# Mutating a nanobody against a Larkinella soli protein

The target was a putative Ig domain-containing protein from Larkinella soli.

Target sequence: MNCQGSGNPDPTNQPPTAPTVSTLSATVNAAFSATLPAFTDGDNDPLTYSATSLPAWLDFAEDTRILSGIPTQAGTFNLTYSATDSKNAKTNVTVTVVVTDGTSNPPTNQPPVAPA

Starting nanobody, numbered sequentially along the chain: QVQLVESGGGLVQAGGSLRLSCAVSGRTSSANFMGWFRQAPGKEREFVATILRSGKNTLYADSVKGRFTISRDTAKNMVFLQMNSLKIEDTALYYCAVIGNVYNSPVVEVSEVAYWGQGTQVTVSS

This is the structural model for those sequences.
């Protein structure tokens, strides 16, 4: 007989919604990992994750959304983080990883001030 | 069930070499670091080396840099530790480890290990 959704919006008309991803910080010659926030889907359908444009030192585990690596040089690295829904609609977001060598002073050379 | 089986330990004279092996079986998640730790008698377990599971990059404790090399065989899900120029102070029980999340540090902490092997003994004699 009929298998119809009852009253929900049709999720096949919209791609996944990208999360906000804050800039990630890493240090040269230090082990780094970060779990990326999930994309959302209106019907909670399973999403397939992927990442591209990874630097040579960085891996992405699609089933856990974990970035991991040991950076070898300082720099700013941009990668593309994506989710694909069951209808093959794909949404991308840029993830930025800033790698420092641990020997550079901050630009202002001022310590942070913690509130009391 | 994750099992880590170390092998290759033994008795060796100072200046000699050993190669440790670790076979990983069972279902591991996409844990991205594997490594070696060691525990000398009367001391705490300490980090030795780690490698990305992809094989891309490695990190070593200062005490072993230039003498030890971590590597892996991606096809066989194995991790190795080549130990050259061994010293008496390298005597320890060596553990293979699957590492969970790390906290952006030049050493991997014991608390960051998800799974341990049972260890293989390395004894360096003069």
């Amino acid at each position: 007989m009929n298998c119809q959704g009852s009253g929900n919006p049709d999720p096949t008309n919209q791609p996944p919604t990208a999360p906000t991803v804050s800039t990630l910080s890493a240090t040269v010659n230090a082990a780094f990992s970060a779990t990326l926030p999930a994309f959302t889907d209106g019907d909670n359908d399973p999403l397939t994750y992927s990442a591209t444009s990874l630097p040579a030192w960085l891996d992405f585990a699609e089933d856990t959304r974990i970035l991991s690596g040991i950076p070898t040089q300082a720099g700013t690295f941009n990668l593309t983080y994506s989710a694909t829904d069951s209808k093959n609609a794909k949404t991308n977001v840029t993830v930025t990883v800033v790698v420092t060598d641990g020997t550079s002073n901050p630009p202002t050379n001022q310590p942070p001030v913690a509130p009391a | 069930q994750v099992q880590l089986v170390e092998s290759g330990g033994g008795l060796v004279q100072a200046g000699g070499s050993l190669r440790l092996s670790c076979a990983v079986s069972g279902r591991t998640s996409s844990a991205n670091f594997m490594g070696w730790f060691r525990q000398a008698p009367g001391k705490e377990r300490e980090f030795v080396a780690t490698i990305l599971r992809s094989g891309k990059n490695t990190l070593y404790a200062d005490s072993v840099k230039g003498r030890f090399t971590i590597s892996r065989d991606t096809a066989k899900n194995m991790v190795f530790l080549q130990m050259n120029s061994l010293k008496i102070e390298d005597t320890a029980l060596y553990y293979c480890a699957v590492i969970g999340n790390v906290y952006n540090s030049p050493v991997v902490e014991v608390s960051e290990v998800a799974y341990w092997g049972q260890g293989t003994q390395v004894t360096v004699s003069s």

All structures here were modeled, so every effect on binding is a prediction and not a measurement.

1. The first round made G100I in CDR3 of the starting design, where the glycine had no lasting contact with the target. Predicted affinity rose, and the mutant became the reference, the design to build on and compare against. I100 brushed target I66, and binder S54 and N101 gained hydrogen bonds to target D59 and S33, while binder N104 moved from target A26 and T27 to F32. Replacing a flexible glycine may have steadied the loop.

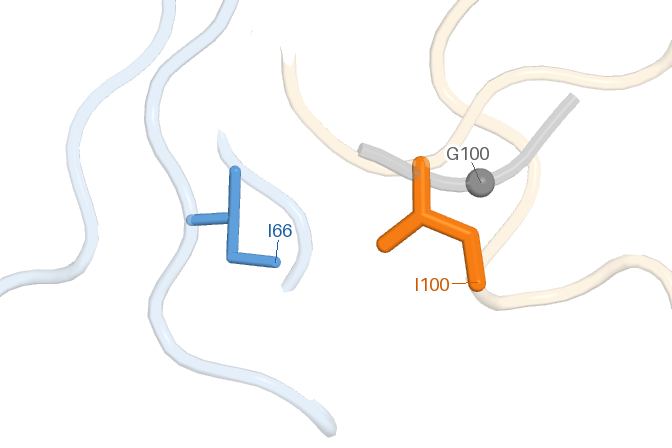
G100I beside target I66, with the old side chain gray, the new one orange and target residues blue. Here and below, any dashes link polar atoms that lie close in one sampled model; the description keeps to bonds found in a majority of the models.

2. T58L replaced a CDR2 threonine that grazed target I70. Predicted binding was much weaker, and the reference was kept. The mutant could not be placed reliably on the target, so there were no new contacts to interpret. Leucine may have been too bulky here, or the lost hydroxyl may have supported the loop.

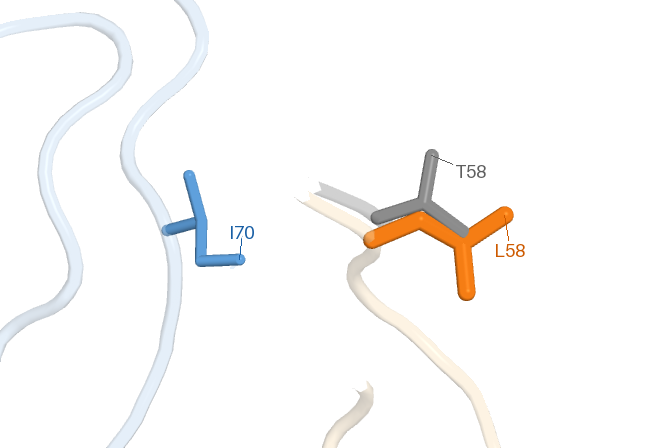
T58L shown with target I70.

3. In CDR3, Y103V exchanged a tyrosine in light contact with target A31 for a smaller, branched residue. Predicted affinity was essentially unchanged, and the mutation was not kept. Valine made the same faint contact, suggesting that the aromatic ring had contributed little to the interface.

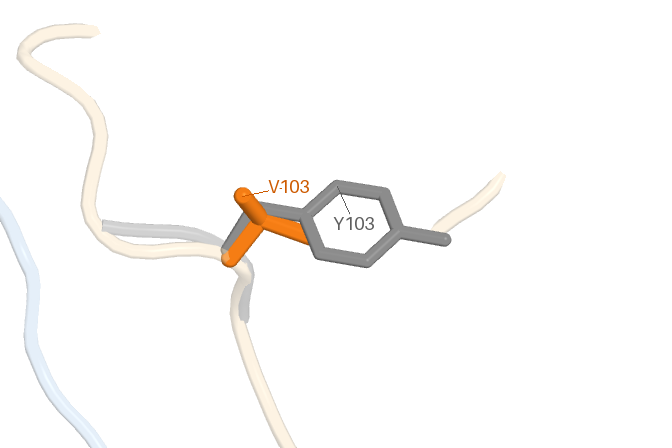
Y103V, with the old binder overlaid on the new pose and no target residue near enough to draw.

4. This round paired Y103V with P106Q. The tyrosine had skimmed target A31, and the proline target N29 and A30. The pair ranked about level with the reference and was set aside. V103 still grazed target A31, and Q106 rested against target A30, but that closer contact apparently added little.

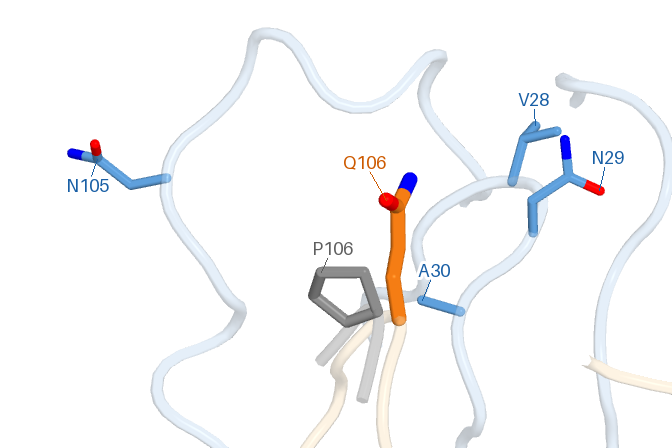
P106Q with target V28, N29, A30 and N105.

5. V102L lengthened a CDR3 valine that lay against target A31, F32 and S33 and hydrogen-bonded to S33 through its backbone. Predicted affinity fell sharply, so valine stayed. No dependable binding arrangement emerged. Valine favors an extended backbone, and the longer leucine may have fitted poorly where the loop ran so close to the target strand.

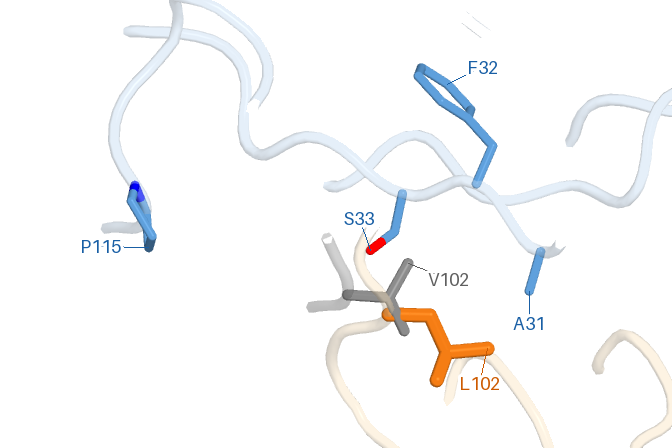
V102L with target A31, F32, S33 and P115.

6. L52Y put an aromatic ring in place of a CDR2 leucine packed against target D59, S68 and G69. The mutant ranked far lower and was dropped. Its position on the target was uncertain. A plausible explanation is that the large, rigid ring could not fit between CDR2 and the target's strands.

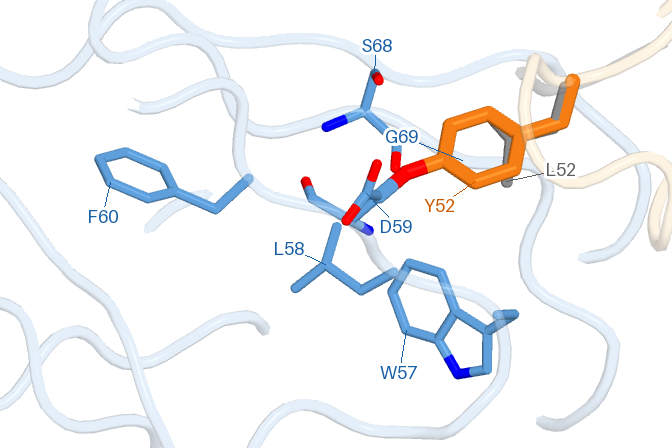
L52Y with target W57, L58, D59, F60, S68 and G69.

7. R53K kept the positive charge of a CDR2 arginine that lightly touched target D59, F60 and A61. Predicted binding was about the same, and the reference retained arginine. Lysine made no persistent contact with the target, so the arginine's glancing contacts seemed dispensable in this design.

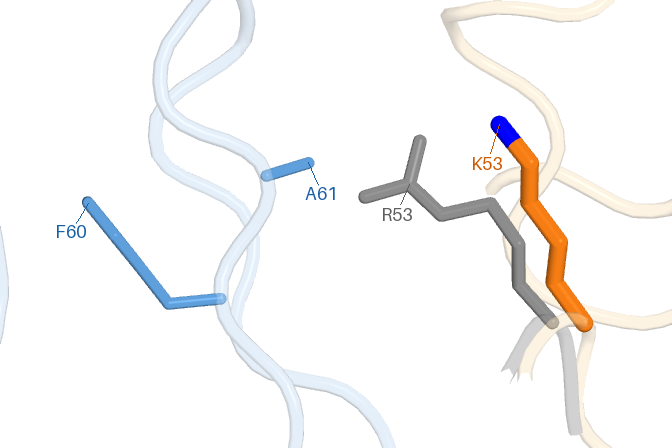
R53K near target F60 and A61.

8. N32Y and R53W introduced aromatic residues into CDR1 and CDR2 together. The asparagine had rested on target S68, and the arginine had brushed target D59, F60 and A61. Predicted affinity was lower, and neither mutation was kept. Neither ring found a steady partner. Binder A31 gained contacts with target I66 and S68, and binder N57 traded packing on target W57 for a hydrogen bond to the I70 backbone. The hydrogen bonds gained in round 1 disappeared, which may explain the decline, though neither mutation could be blamed individually.

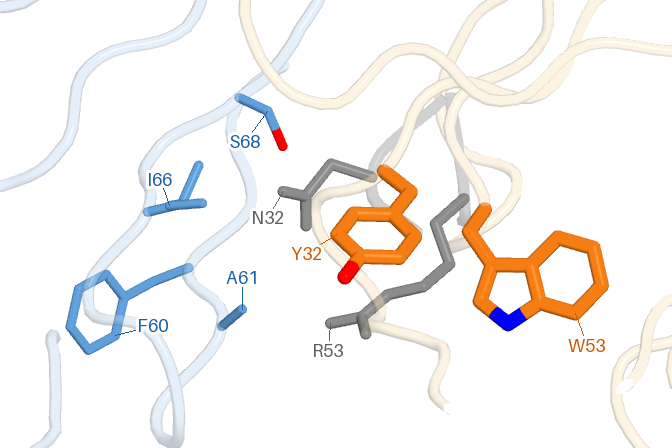
N32Y and R53W with target F60, A61, I66 and S68.

9. F33G was combined with V108T. The CDR1 phenylalanine had spanned target A31, S68, G69 and I70, whereas the CDR3 valine had only grazed target A31. Predicted binding was far weaker, and the reference stood. The modeled complex was too uncertain to read. Loss of the broad ring was the likelier cause, although this round did not separate the mutations.

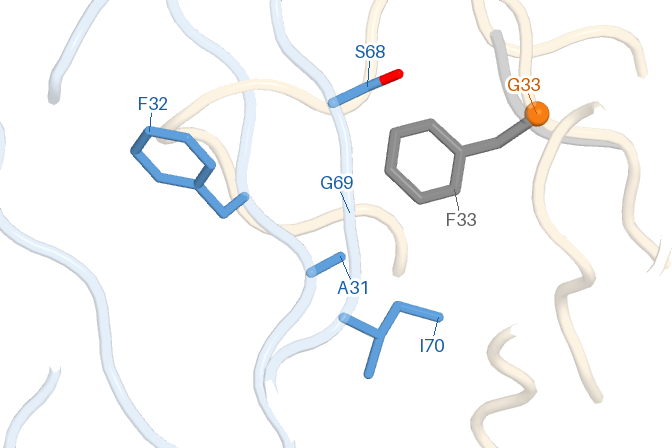
F33G overlaid on the earlier design's pose, with target A31, F32, S68, G69 and I70.

10. L59S put a small polar residue in place of a CDR2 leucine that just reached target N29, A31 and I70. Predicted affinity fell steeply, and leucine was retained. The mutant had no well-defined placement. Such light contacts hardly explained so large a loss, but the leucine may have shielded nonpolar surface or supported neighboring binder residues.

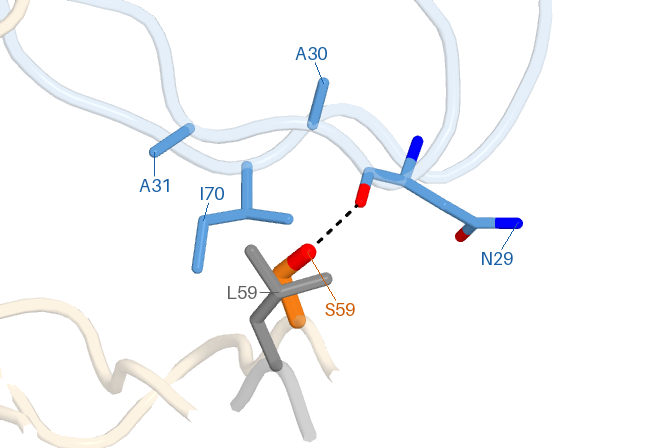
L59S with target N29, A30, A31 and I70.

11. F33V swapped the ring lying across target A31, S68, G69 and I70 for a compact hydrophobic side chain. It ranked far below the reference and was discarded. No trustworthy complex was obtained. Hydrophobic character alone seemed insufficient, perhaps because valine could not reach across both target strands.

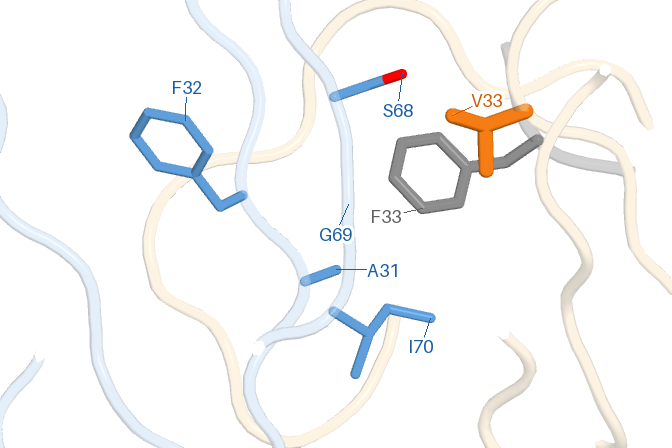
F33V with target A31, F32, S68, G69 and I70.

12. T58S and N101K were made together. The CDR2 threonine had skimmed target I70, and the CDR3 asparagine had hydrogen-bonded to target S33. Predicted binding was much stronger, and this design became the reference. S58 kept the light contact, while K101 formed a hydrogen bond to target T35. Binder K56 and N57 gained hydrogen bonds to the backbones of target L58 and I70, and binder L59 settled against target N29, although binder N32 lost its packing on target S68. Lysine's reach, serine's smaller size, or both may have let the loops sit better.

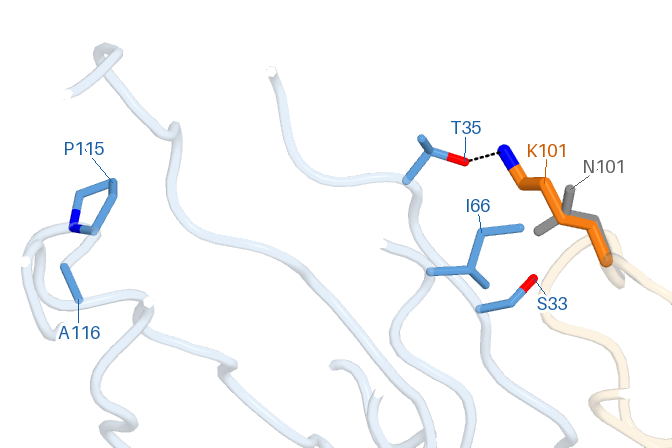
N101K with target S33, T35, I66, P115 and A116.

13. F33I tested a somewhat larger aliphatic residue than valine in place of the phenylalanine, which now lay against target A31, S68 and I70. Predicted affinity was far lower, so the reference was unchanged. The mutant's binding arrangement remained unresolved. Together with the glycine and valine variants, this suggested a need for the ring's broad, flat surface.

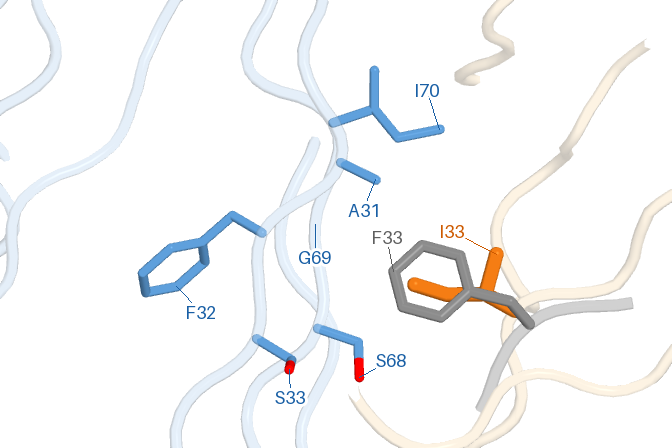
F33I with target A31, F32, S33, S68, G69 and I70.

14. L59F enlarged the leucine now nestled against target N29, A30, A31 and I70. The mutant ranked much lower and was not carried forward. Phenylalanine kept those contacts except A31. Binder N32 gained contacts with target S33 and S68, but binder K101 lost its hydrogen bond to target T35, and binder V102 lost its packing on target A31 and F32. The extra bulk may have shifted the nanobody at the expense of CDR3.

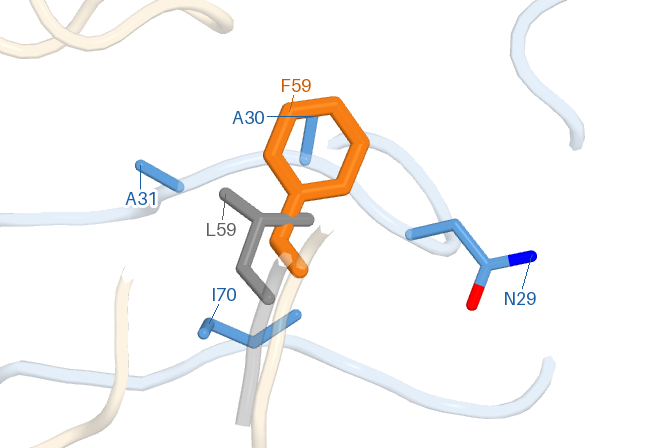
L59F with target N29, A30, A31 and I70.

15. L52N replaced the leucine resting on target S68 and G69 with a polar residue of similar shape. Predicted affinity was higher, making this the new reference. N52 packed against target I70, binder N32 returned to target S68, and binder R53 settled onto target D59. Binder S54 and K56 lost their hydrogen bond and salt bridge, respectively, to target D59, and K56 also released the target L58 backbone. The smaller asparagine may have allowed a closer fit that outweighed these polar interactions.

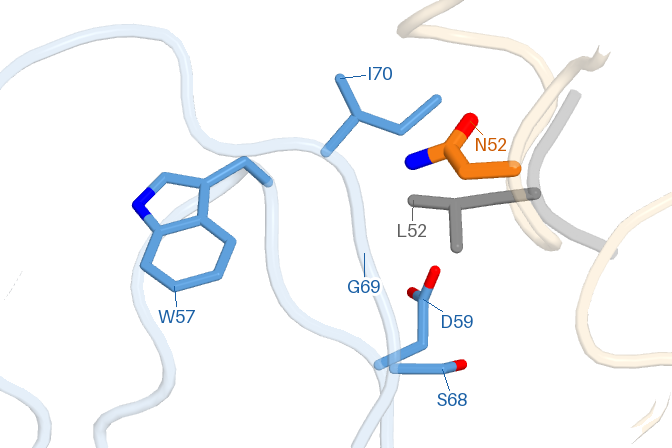
L52N with target W57, D59, S68, G69 and I70.

16. S30T added a methyl group to a CDR1 serine that had no regular contact with the target. Predicted affinity held about steady, and serine was kept. Threonine likewise found no lasting partner, as might be expected for a conservative change outside the interface.

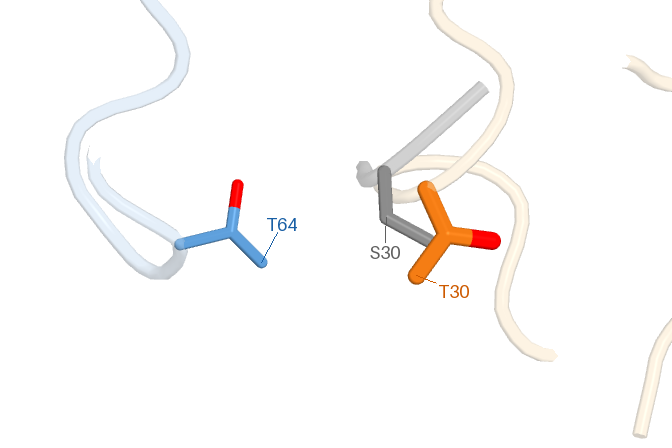
S30T shown with target T64.

17. V102A shortened the valine that packed against target A31, F32 and S33 and made a backbone hydrogen bond to S33. Predicted binding was much weaker, and the reference stayed. Alanine only brushed target S33, A34 and T35. Binder K101 left target I66 and took over the contacts with target A31 and S33, while binder F33 lost target A31. CDR3 appeared to have slipped along the strand, suggesting that valine's size helped hold it in register.

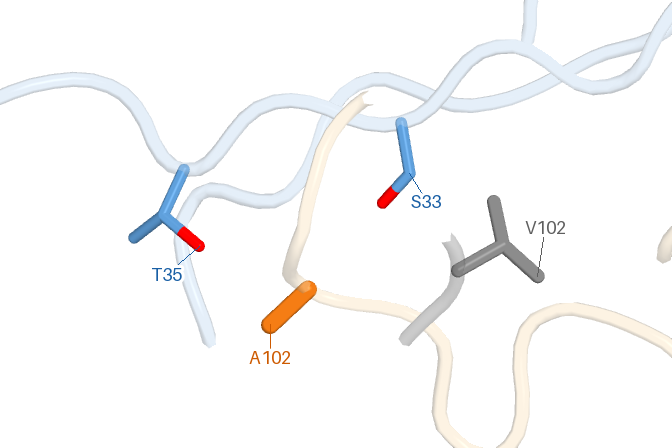
V102A with target S33 and T35, the old binder overlaid on the new pose.

18. R53T put a short, neutral residue in place of the arginine now lying against target D59. Predicted affinity fell a long way, and arginine was retained. Threonine only grazed target D59. Binder K101 moved from target I66 to A31 and S33, and binder F33 and L59 lost their packing on target A31 and N29, respectively. A long, positive side chain probably suited the acidic neighbor, consistent with lysine being tolerated earlier, although that test preceded L52N.

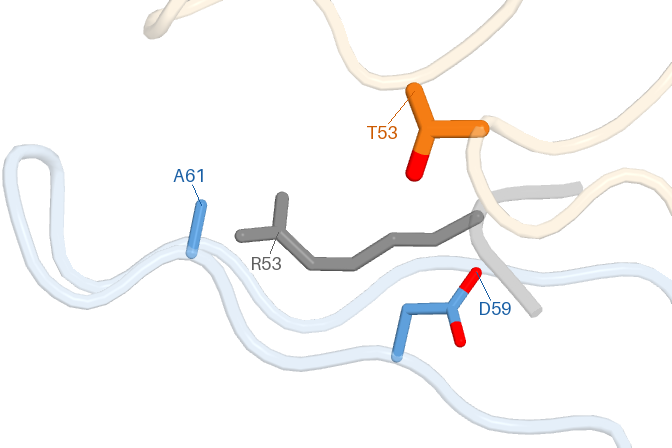
R53T with target D59 and A61.

The best design overall was the reference from round 15, carrying L52N, T58S, G100I and N101K. It ranked far higher than the starting nanobody, and its interface was modeled with confidence.

Final sequence: QVQLVESGGGLVQAGGSLRLSCAVSGRTSSANFMGWFRQAPGKEREFVATINRSGKNSLYADSVKGRFTISRDTAKNMVFLQMNSLKIEDTALYYCAVIIKVYNSPVVEVSEVAYWGQGTQVTVSS

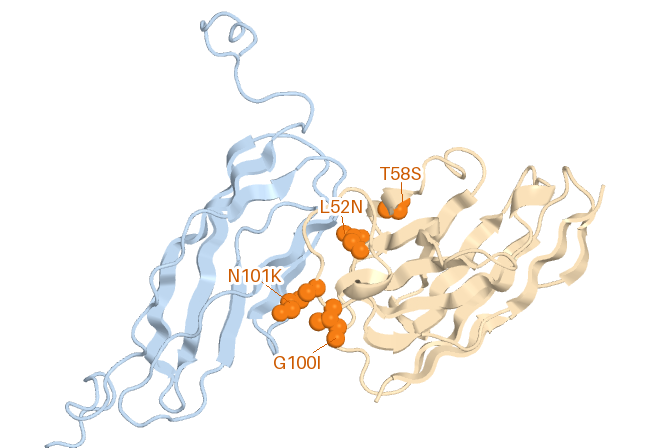
The whole final complex, with the target pale blue, the binder pale orange and side chains that differ from the start as orange spheres.

For this target, the predictions favored a close fit over the strands bearing A31 to S33 and I66 to G69, along with neighboring I70. The binder did best with phenylalanine at 33 to span that surface and leucine at 59 beside target N29 and A30. Valine at binder position 102 lay along the target strand, where the backbones of binder V102, N104 and S105 supplied hydrogen bonds.

Around this core, the predictions favored a compact asparagine at binder position 52, a long, positive residue at 53, and isoleucine over glycine at 100. Serine at 58 and lysine at 101 were favored as a pair, with the lysine finally resting on target I66. The mutations tried at binder positions 30, 103 and 106 made little difference.

Replacing the ring at binder position 33 with an aliphatic side chain, shrinking or enlarging 59 or 102, or placing tyrosine at 52, threonine at 53 or leucine at 58 is expected to hurt. At the core positions, size and shape appeared to matter more than hydrophobicity alone.